Interviewer: A loop glycine, with no side chain to offer, sits among the many charged residues of this site. The target is glyceraldehyde-3-phosphate dehydrogenase from Bacteroidota, possibly just one domain, and the binder is an antibody Fv.

The target sequence is MKKIAINGFGRIGRAALKIITETADLEVVGINDLMSIENAAYLLKYDSNYGKYEKDVRIEGDTIVVDGKMVKYTSIREIEKLPWKDIKRISL

The starting Fv is VH: EVQLQESGAELMKPGASVKISCKATGYTSIKYAMEWIKQRPGHSLEWIGEIFLANGKAYYNEKVKGKVTFTADASSNTAYMQLSSLTSEDSAVYYCARRYNSRSYWGQGTTLTVSS VL: DIELTQSPATLSVTPGDSVSLSCRASQSIGKSLHWYQQKSHESPRLLIKYASRLESGIPSRFSGSGSGTDFTLSINSVETEDFGVYFCQQKYKPPYTFGGGTKLDIK

Predicted complex (target, then binder):
């Protein structure tokens, strides 16, 4: 299982999360974006030309729970402070 | 391969309490929810709730409020379900289940029999 | 709570027949509907996820269709190992409820 973190949660970052959650051997463990976690979760669920995202999306503290998977959400401006030292990163 | 191992069958008296365990082996990510499902003989499946082993946070079906308590031991990748004040309505098979990237894994079930 | 109504309750068939099982939701759940098979004395087994996506390792004679409130599980040319109970489950929002089941019996 390869652990993936996403820096940048615009439309491309959200599309990446949706693809990775369907891919064997990949696990999304973190998201970083300056928008609020509430806005990020809302956009993940509702920002689609093809209707709502089919998976359940919830917020629990500083995590977004997607189809029963905890994903840590951060809003860190300084990239060097991200807690992803040993994790594959997708920066967008 | 992911496997979920549940504790063995239980024969209990009314009014007692019981604790059922579910240990995950193979893939050990504690960030995926562990779900609990009840099946009474001749009845459908009932979702009881879920727990995240990473932080111990539990979510319950409102219908089991006050009956069920979930706990977890993250270091052993084990979830627990405690049922209190047992009645004959609690006699059922209890499954744990976990989803990893849309795949579904189920325990073998724990049979609970509550009889006088 | 979202209610799922399965019909028929029991379906008696001969091996080789083709069948369709219905699941209806009390409100729209998009495609957040999953189908399970349970054989006697076994745990449920996921067959179809998100209404129409076949789970890895499941024979292609199984298929699913529908969205919103009306869903169908189809089995093309039933085999003897297919007899058992079939359940639908919604994972649109908690509690993640199941239907009452359809028992597939040998005629």
């Amino acid at each position: 299982m390869k652990k993936i973190a996403i820096n940048g949660f615009g439309r491309i970052g959200r599309a990446a999360l949706k693809i990775i959650t369907e891919t064997a051997d990949l696990e999304v463990v973190g998201i970083n974006d300056l928008m609020s976690i509430e806005n990020a979760a809302y956009l993940l669920k509702y920002d689609s030309n093809y209707g709502k995202y089919e998976k359940d999306v919830r917020i629990e503290g500083d995590t977004i729970v997607v189809d029963g998977k905890m994903v840590k959400y951060t809003s860190i401006r300084e990239i060097e402070k991200l807690p992803w030292k040993d994790i594959k990163r997708i920066s967008l | 391969e992911v496997q979920l191992q549940e504790s063995g069958a239980e024969l209990m008296k009314p009014g007692a309490s019981v604790k059922i365990s579910c240990k995950a082996t193979g893939y050990t990510s504690i960030k995926y929810a562990m779900e609990w499902i009840k099946q009474r003989p001749g009845h459908s499946l009932e979702w009881i709730g879920e727990i995240f082993l990473a932080n111990g946070k539990a979510y319950y079906n409102e219908k089991v409020k006050g009956k069920v308590t979930f706990t977890a031991d993250a270091s052993s990748n084990t979830a627990y379900m405690q049922l209190s004040s047992l009645t004959s309505e609690d006699s059922a098979v209890y499954y744990c289940a976990r989803r990893y990237n849309s795949r579904s894994y189920w325990g073998q079930g724990t049979t609970l029999t509550v009889s006088s | 709570d979202i209610e799922l109504t399965q019909s028929p309750a029991t379906l008696s068939v001969t091996p080789g027949d083709s069948v369709s099982l219905s699941c209806r939701a009390s409100q729209s759940i998009g495609k957040s509907l999953h189908w399970y098979q349970q054989k006697s004395h076994e745990s449920p087994r996921l067959l179809i996820k998100y209404a129409s996506r076949l789970e890895s390792g499941i024979p292609s004679r199984f298929s699913g269709s529908g969205s919103g409130t009306d869903f169908t599980l189809s089995i093309n040319s039933v085999e003897t190992e297919d007899f058992g109970v079939y359940f639908c489950q919604q994972k649109y929002k908690p509690p993640y409820t199941f239907g009452g089941g359809t028992k597939l019996d040998i005629k």

Designer: That glycine is Gly68. Numbering is sequential along each chain; H: and L: mark the antibody's heavy and light chains, and unprefixed residues are the target's. Every structure and outcome here is computed, and nothing is measured.

Interviewer: What does H:Tyr32Gly + L:Tyr92Arg do to binding strength?

Designer: Predicted strength falls sharply. Originally H:Tyr32 rests against Lys69 and L:Tyr92 hydrogen-bonds to Lys52. Now the complex cannot be modelled reliably. Losing a ring or putting arginine near lysine could each hurt.

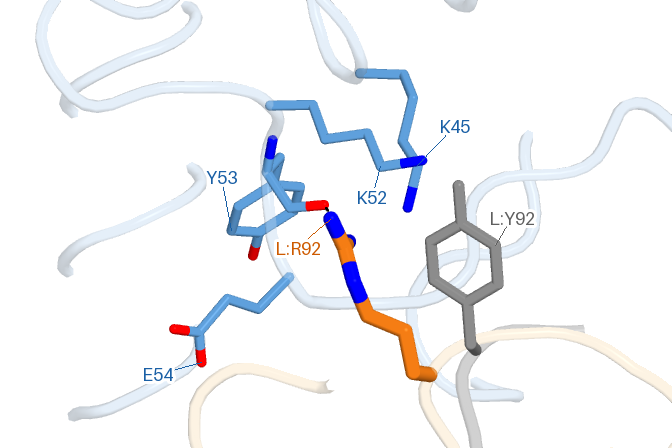
L:Tyr92Arg near Lys45, Lys52, Tyr53 and Glu54, with the old side chain gray, the new one orange and target residues blue. Here and below, any dashes link polar atoms that lie close in one sampled model; the text counts only contacts that most of the models share.

Interviewer: Does H:Tyr32Arg + H:Arg99Ala loosen the hold on the target?

Designer: Yes, the predicted hold is far weaker, again with no dependable placement. The ring beside Lys69 becomes a positive charge, and CDR-H3 gives up the arginine that pairs with Asp67. Either could be responsible.

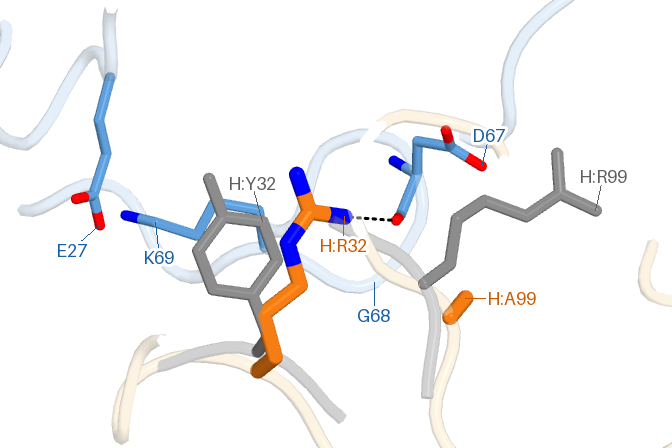
H:Tyr32Arg + H:Arg99Ala near Glu27, Asp67, Gly68 and Lys69.

Interviewer: How does H:Ala33Gly affect recognition?

Designer: Predicted recognition is essentially unchanged. This CDR-H1 residue stops packing against Gly68 but keeps their backbone hydrogen bond, which needs no side chain. Other contacts shift both ways, and alanine stays.

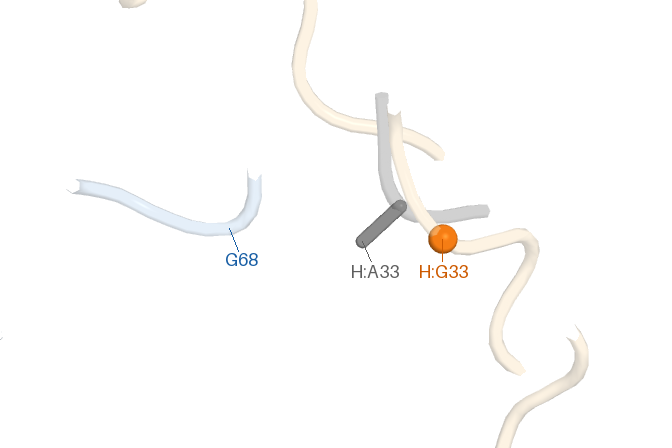
H:Ala33Gly beside Gly68.

Interviewer: Should L:Tyr92Ser bind worse than the baseline, our best design so far?

Designer: No, it should bind about equally. Serine in this CDR-L3 position loses the hydrogen bond to Lys52 and only grazes Asp56, so that bond seems dispensable. The baseline stands.

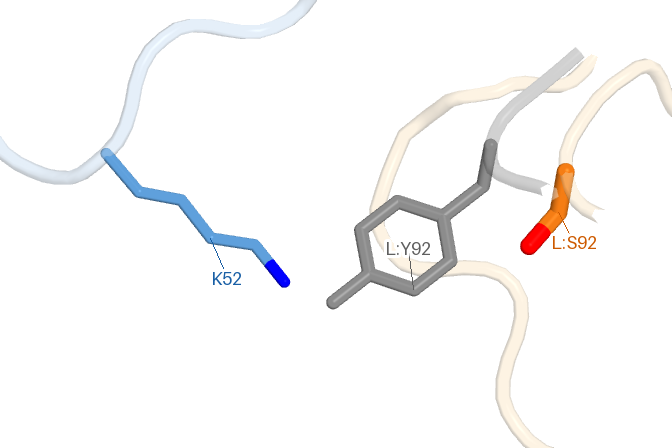
L:Tyr92Ser near Lys52.

Interviewer: What is the impact of H:Tyr32Ala?

Designer: Predicted binding strength drops steeply, and no reliable arrangement emerges. This isolates the position: a methyl group apparently cannot replace a ring lying against Lys69. Losing that ring could also account for both earlier double mutants.

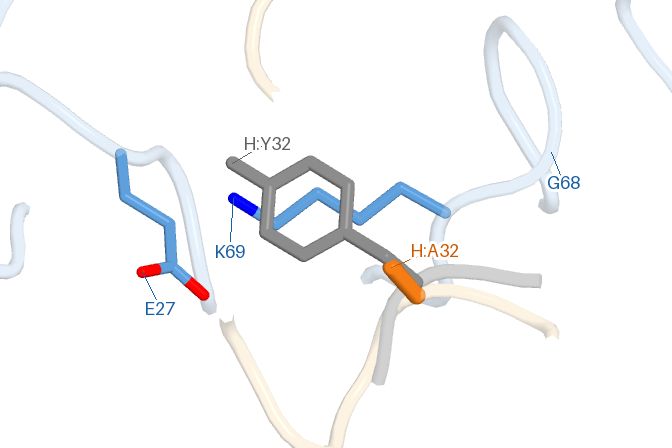
H:Tyr32Ala near Glu27, Gly68 and Lys69.

Interviewer: Does H:Tyr32Phe + L:Pro94Leu reduce the hold?

Designer: No, the modelled hold becomes firmer. Phenylalanine keeps the Lys69 contact and also packs against Glu27. In CDR-L3, proline only brushes Asp56 and Arg58, whereas leucine settles against Arg58. Both plausibly use the hydrocarbon stems of charged side chains, though neither can take sole credit. The pair enters the baseline.

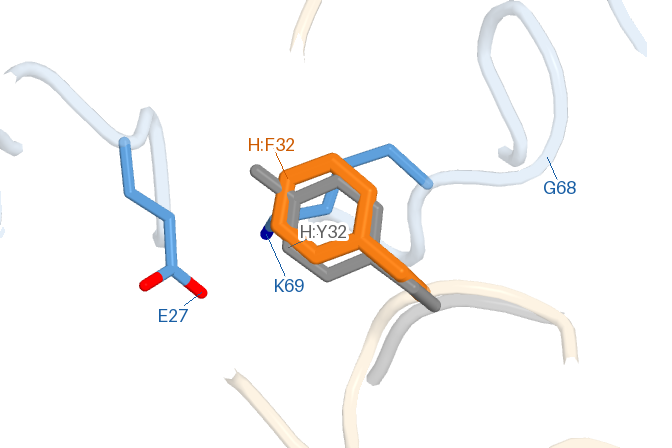
H:Tyr32Phe near Glu27, Gly68 and Lys69.

Interviewer: What happens to recognition with L:Tyr92Thr?

Designer: It looks much the same in the prediction. Threonine gives up both bonding and packing with Lys52 and just skims Asp56. Like serine, it suggests this ring contributes little. Tyrosine remains.

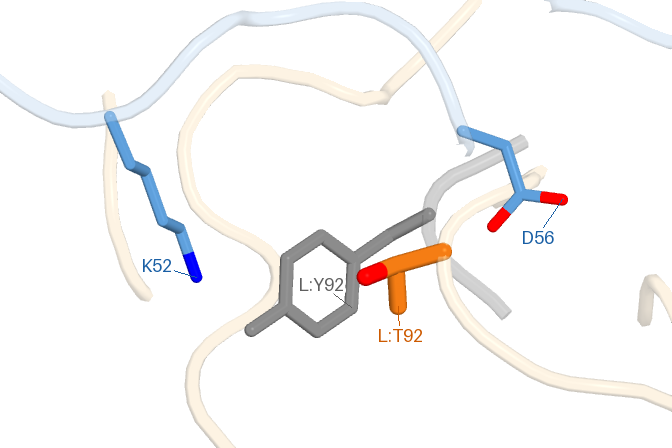
L:Tyr92Thr near Lys52 and Asp56.

Interviewer: Would L:Tyr50Lys bind less well than the baseline?

Designer: Yes, it is expected to bind worse. The CDR-L2 tyrosine lies against Glu54 and Lys55 and hydrogen-bonds to Asp67. Lysine keeps only the Lys55 contact, bringing like charges together, and the bridge from L:Arg53 to Glu54 disappears. Repulsion and lost contacts probably both contribute.

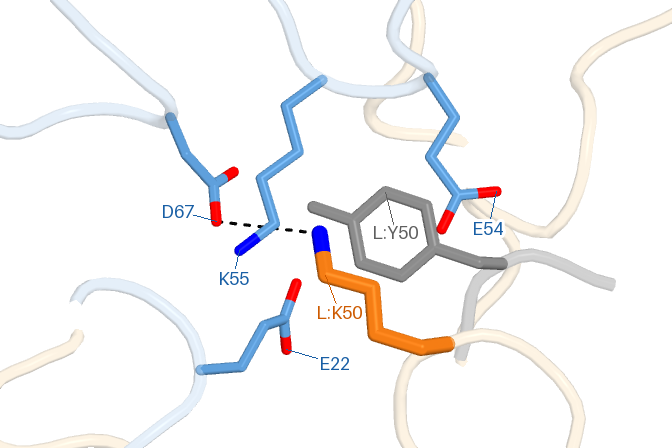
L:Tyr50Lys among Glu22, Glu54, Lys55 and Asp67.

Interviewer: How does H:Ala33His change binding strength?

Designer: Predicted strength decreases greatly, and the antibody has no trustworthy placement. Alanine sits snugly on Gly68, backbone bonded to backbone. Since glycine is tolerated here, histidine is probably too bulky for that close approach.

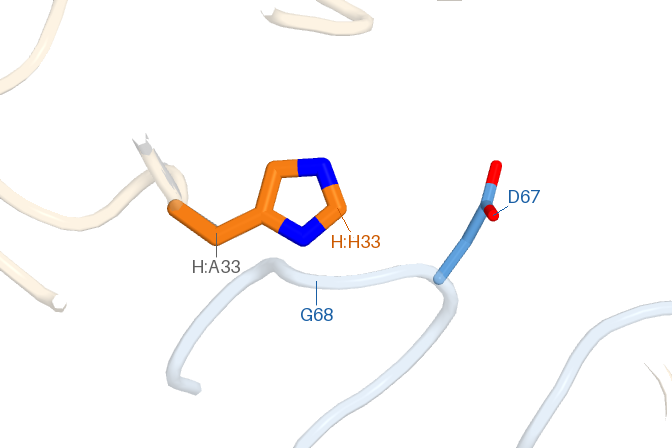
H:Ala33His near Asp67 and Gly68.

Interviewer: Does L:Lys91Leu weaken the hold?

Designer: No, the predicted hold is much firmer, and leucine joins the baseline. Both side chains make only glancing contact with Asp56, so the contacts don't explain it. Perhaps an uncharged residue seats CDR-L3 better.

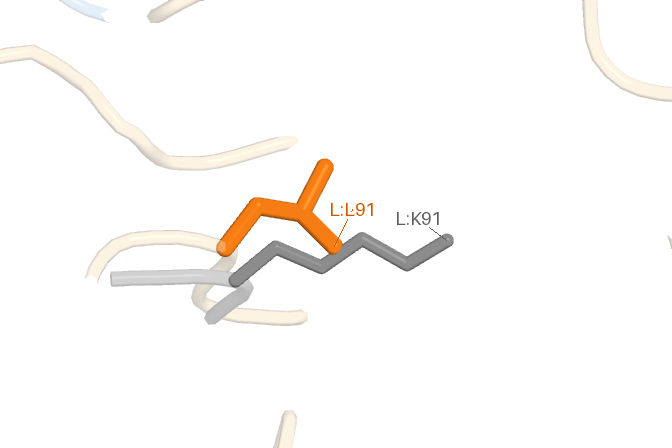
L:Lys91Leu, with no target residue close enough to draw.

Interviewer: What does H:Lys31Leu + L:Tyr92Ser do to recognition?

Designer: Computed recognition stays about level. In CDR-H1, leucine keeps the Lys69 contact and the backbone bond to Met70, adding packing against Val29 and Met70. Serine again loses Lys52. The extra contacts bring no net gain, and neither mutation is kept.

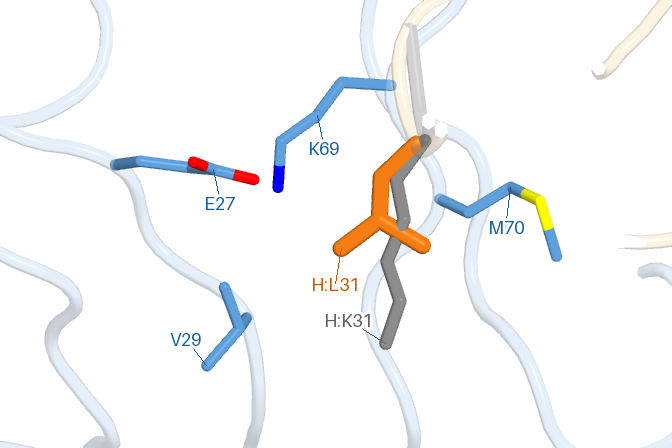
H:Lys31Leu near Glu27, Val29, Lys69 and Met70.

Interviewer: Should H:Ile30Thr + H:Ser102Gly bind worse than the baseline?

Designer: No, it should be comparable. Position H:30 has no consistent target contact either way. In CDR-H3, glycine sheds serine's hydrogen bonds to Glu22 and Lys55 and only brushes Thr21 and Glu22. Those bonds may be worth little more than bonds to water. The baseline is unchanged.

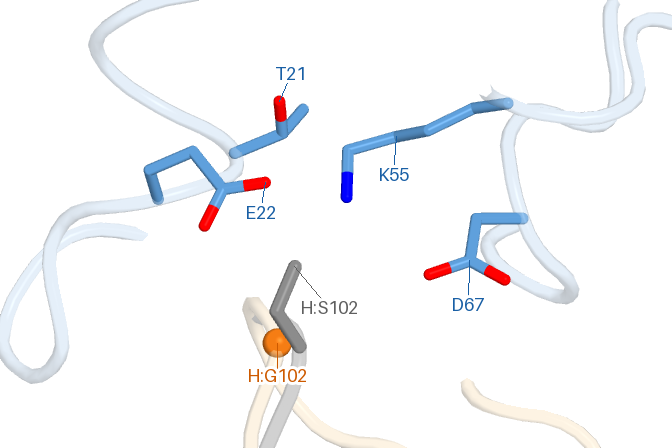
H:Ser102Gly near Thr21, Glu22, Lys55 and Asp67.

Interviewer: What is the effect of H:Lys31Tyr + L:Tyr96Asn on binding strength?

Designer: Predicted strength decreases. The new H:Tyr31 retains the Lys69 contact and backbone bond, and packs against Met70. L:Tyr96 hydrogen-bonds to Asp56 and Arg58, but the shorter asparagine loses steady contact, and the bridge from L:Arg53 to Glu54 also goes. I suspect the asparagine, though the pair doesn't isolate it.

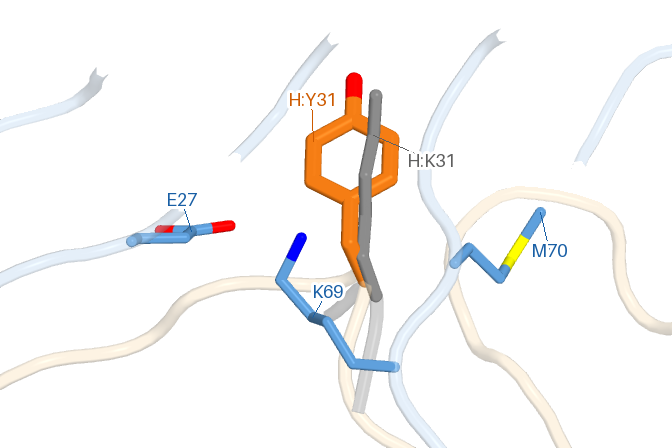
H:Lys31Tyr near Glu27, Lys69 and Met70.

Interviewer: Does H:Tyr100Ile reduce the hold?

Designer: No, the modelled hold tightens, and isoleucine enters the baseline. Tyrosine packs against Met1, while isoleucine scarcely reaches it, so contacts offer no explanation. A smaller, branched side chain might suit the shape of CDR-H3.

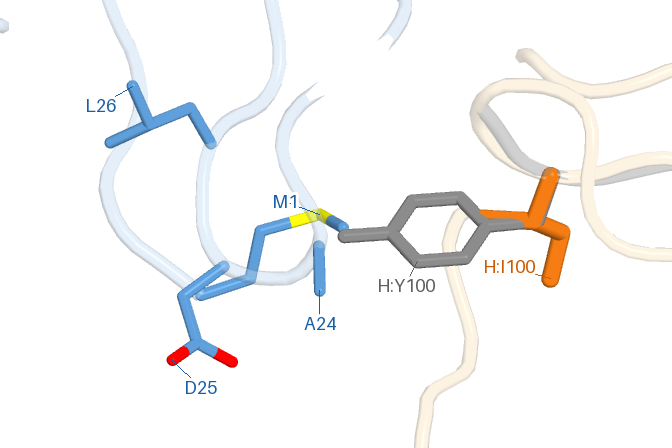
H:Tyr100Ile near Met1, Ala24, Asp25 and Leu26.

Interviewer: How is recognition affected by H:Ser102Tyr + L:Leu94Ser?

Designer: Predicted recognition suffers badly. Tyrosine trades the hydrogen bonds to Glu22 and Lys55 for packing against Glu22, and neighbouring H:Asn101 stops packing against Glu22 and Thr23. Serine at L:94 only grazes Asp56 and Arg58. Because glycine is tolerated at H:102, crowding there or the lost leucine packing seems likelier than the missing bonds.

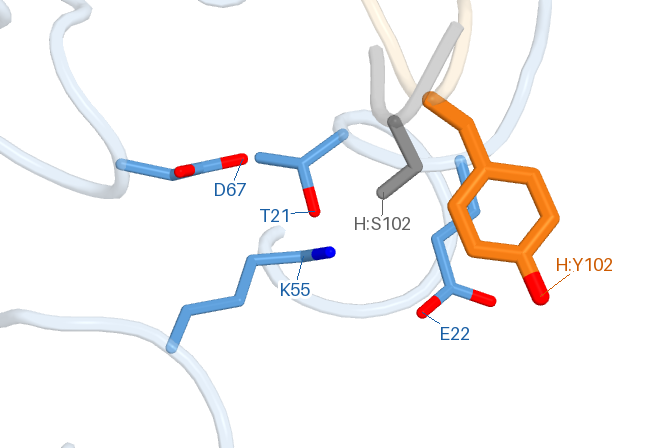
H:Ser102Tyr near Thr21, Glu22, Lys55 and Asp67.

Interviewer: Would L:Ser52Thr bind worse than the baseline?

Designer: No, it should bind about the same. Neither residue at this CDR-L2 position steadily touches the target. H:Arg99 gains packing against Asp67, without evident benefit, and serine stays.

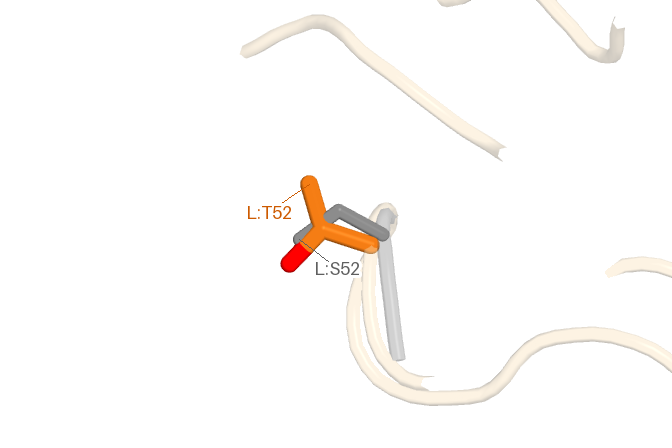
L:Ser52Thr, with no target residue within drawing range.

Interviewer: Which design comes out best?

Designer: The one carrying H:Tyr32Phe + H:Tyr100Ile + L:Lys91Leu + L:Pro94Leu. It is predicted to bind far better than the start, with a confidently modelled interface.

Its sequence is VH: EVQLQESGAELMKPGASVKISCKATGYTSIKFAMEWIKQRPGHSLEWIGEIFLANGKAYYNEKVKGKVTFTADASSNTAYMQLSSLTSEDSAVYYCARRINSRSYWGQGTTLTVSS VL: DIELTQSPATLSVTPGDSVSLSCRASQSIGKSLHWYQQKSHESPRLLIKYASRLESGIPSRFSGSGSGTDFTLSINSVETEDFGVYFCQQLYKLPYTFGGGTKLDIK

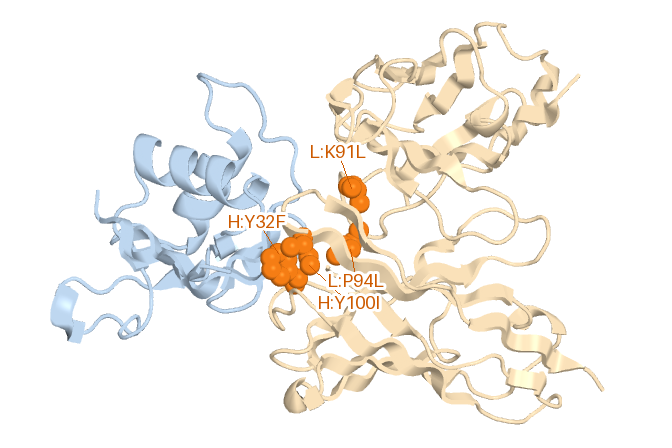
The whole final complex, with the target pale blue, the binder pale orange and side chains that differ from the start as orange spheres.

Interviewer: What does this target want from a binder?

Designer: The predictions favor a close fit along Gly68, Lys69 and Met70: an aromatic ring at H:32, alanine or glycine at H:33, and backbone hydrogen bonds from H:31 and H:33. They favor tyrosine at L:50 against Glu54 and Lys55, and leucine at L:91 and isoleucine at H:100, although those two hardly touch the target. Evidence from paired mutations also supports leucine at L:94 against Arg58, tyrosine at L:96 bonding to Asp56 and Arg58, and a small residue at H:102.

The final model retains H:Phe52 against Val65, Gly68 and Met70, plus salt bridges from H:Glu50 to Arg58, H:Arg99 to Asp67, and L:Arg53 to Glu22 and Glu54, though none of these residues is varied alone. L:92 tolerates small polar side chains. The predictions argue against removing the ring at H:32, adding bulk at H:33, or placing lysine at L:50 beside Lys55.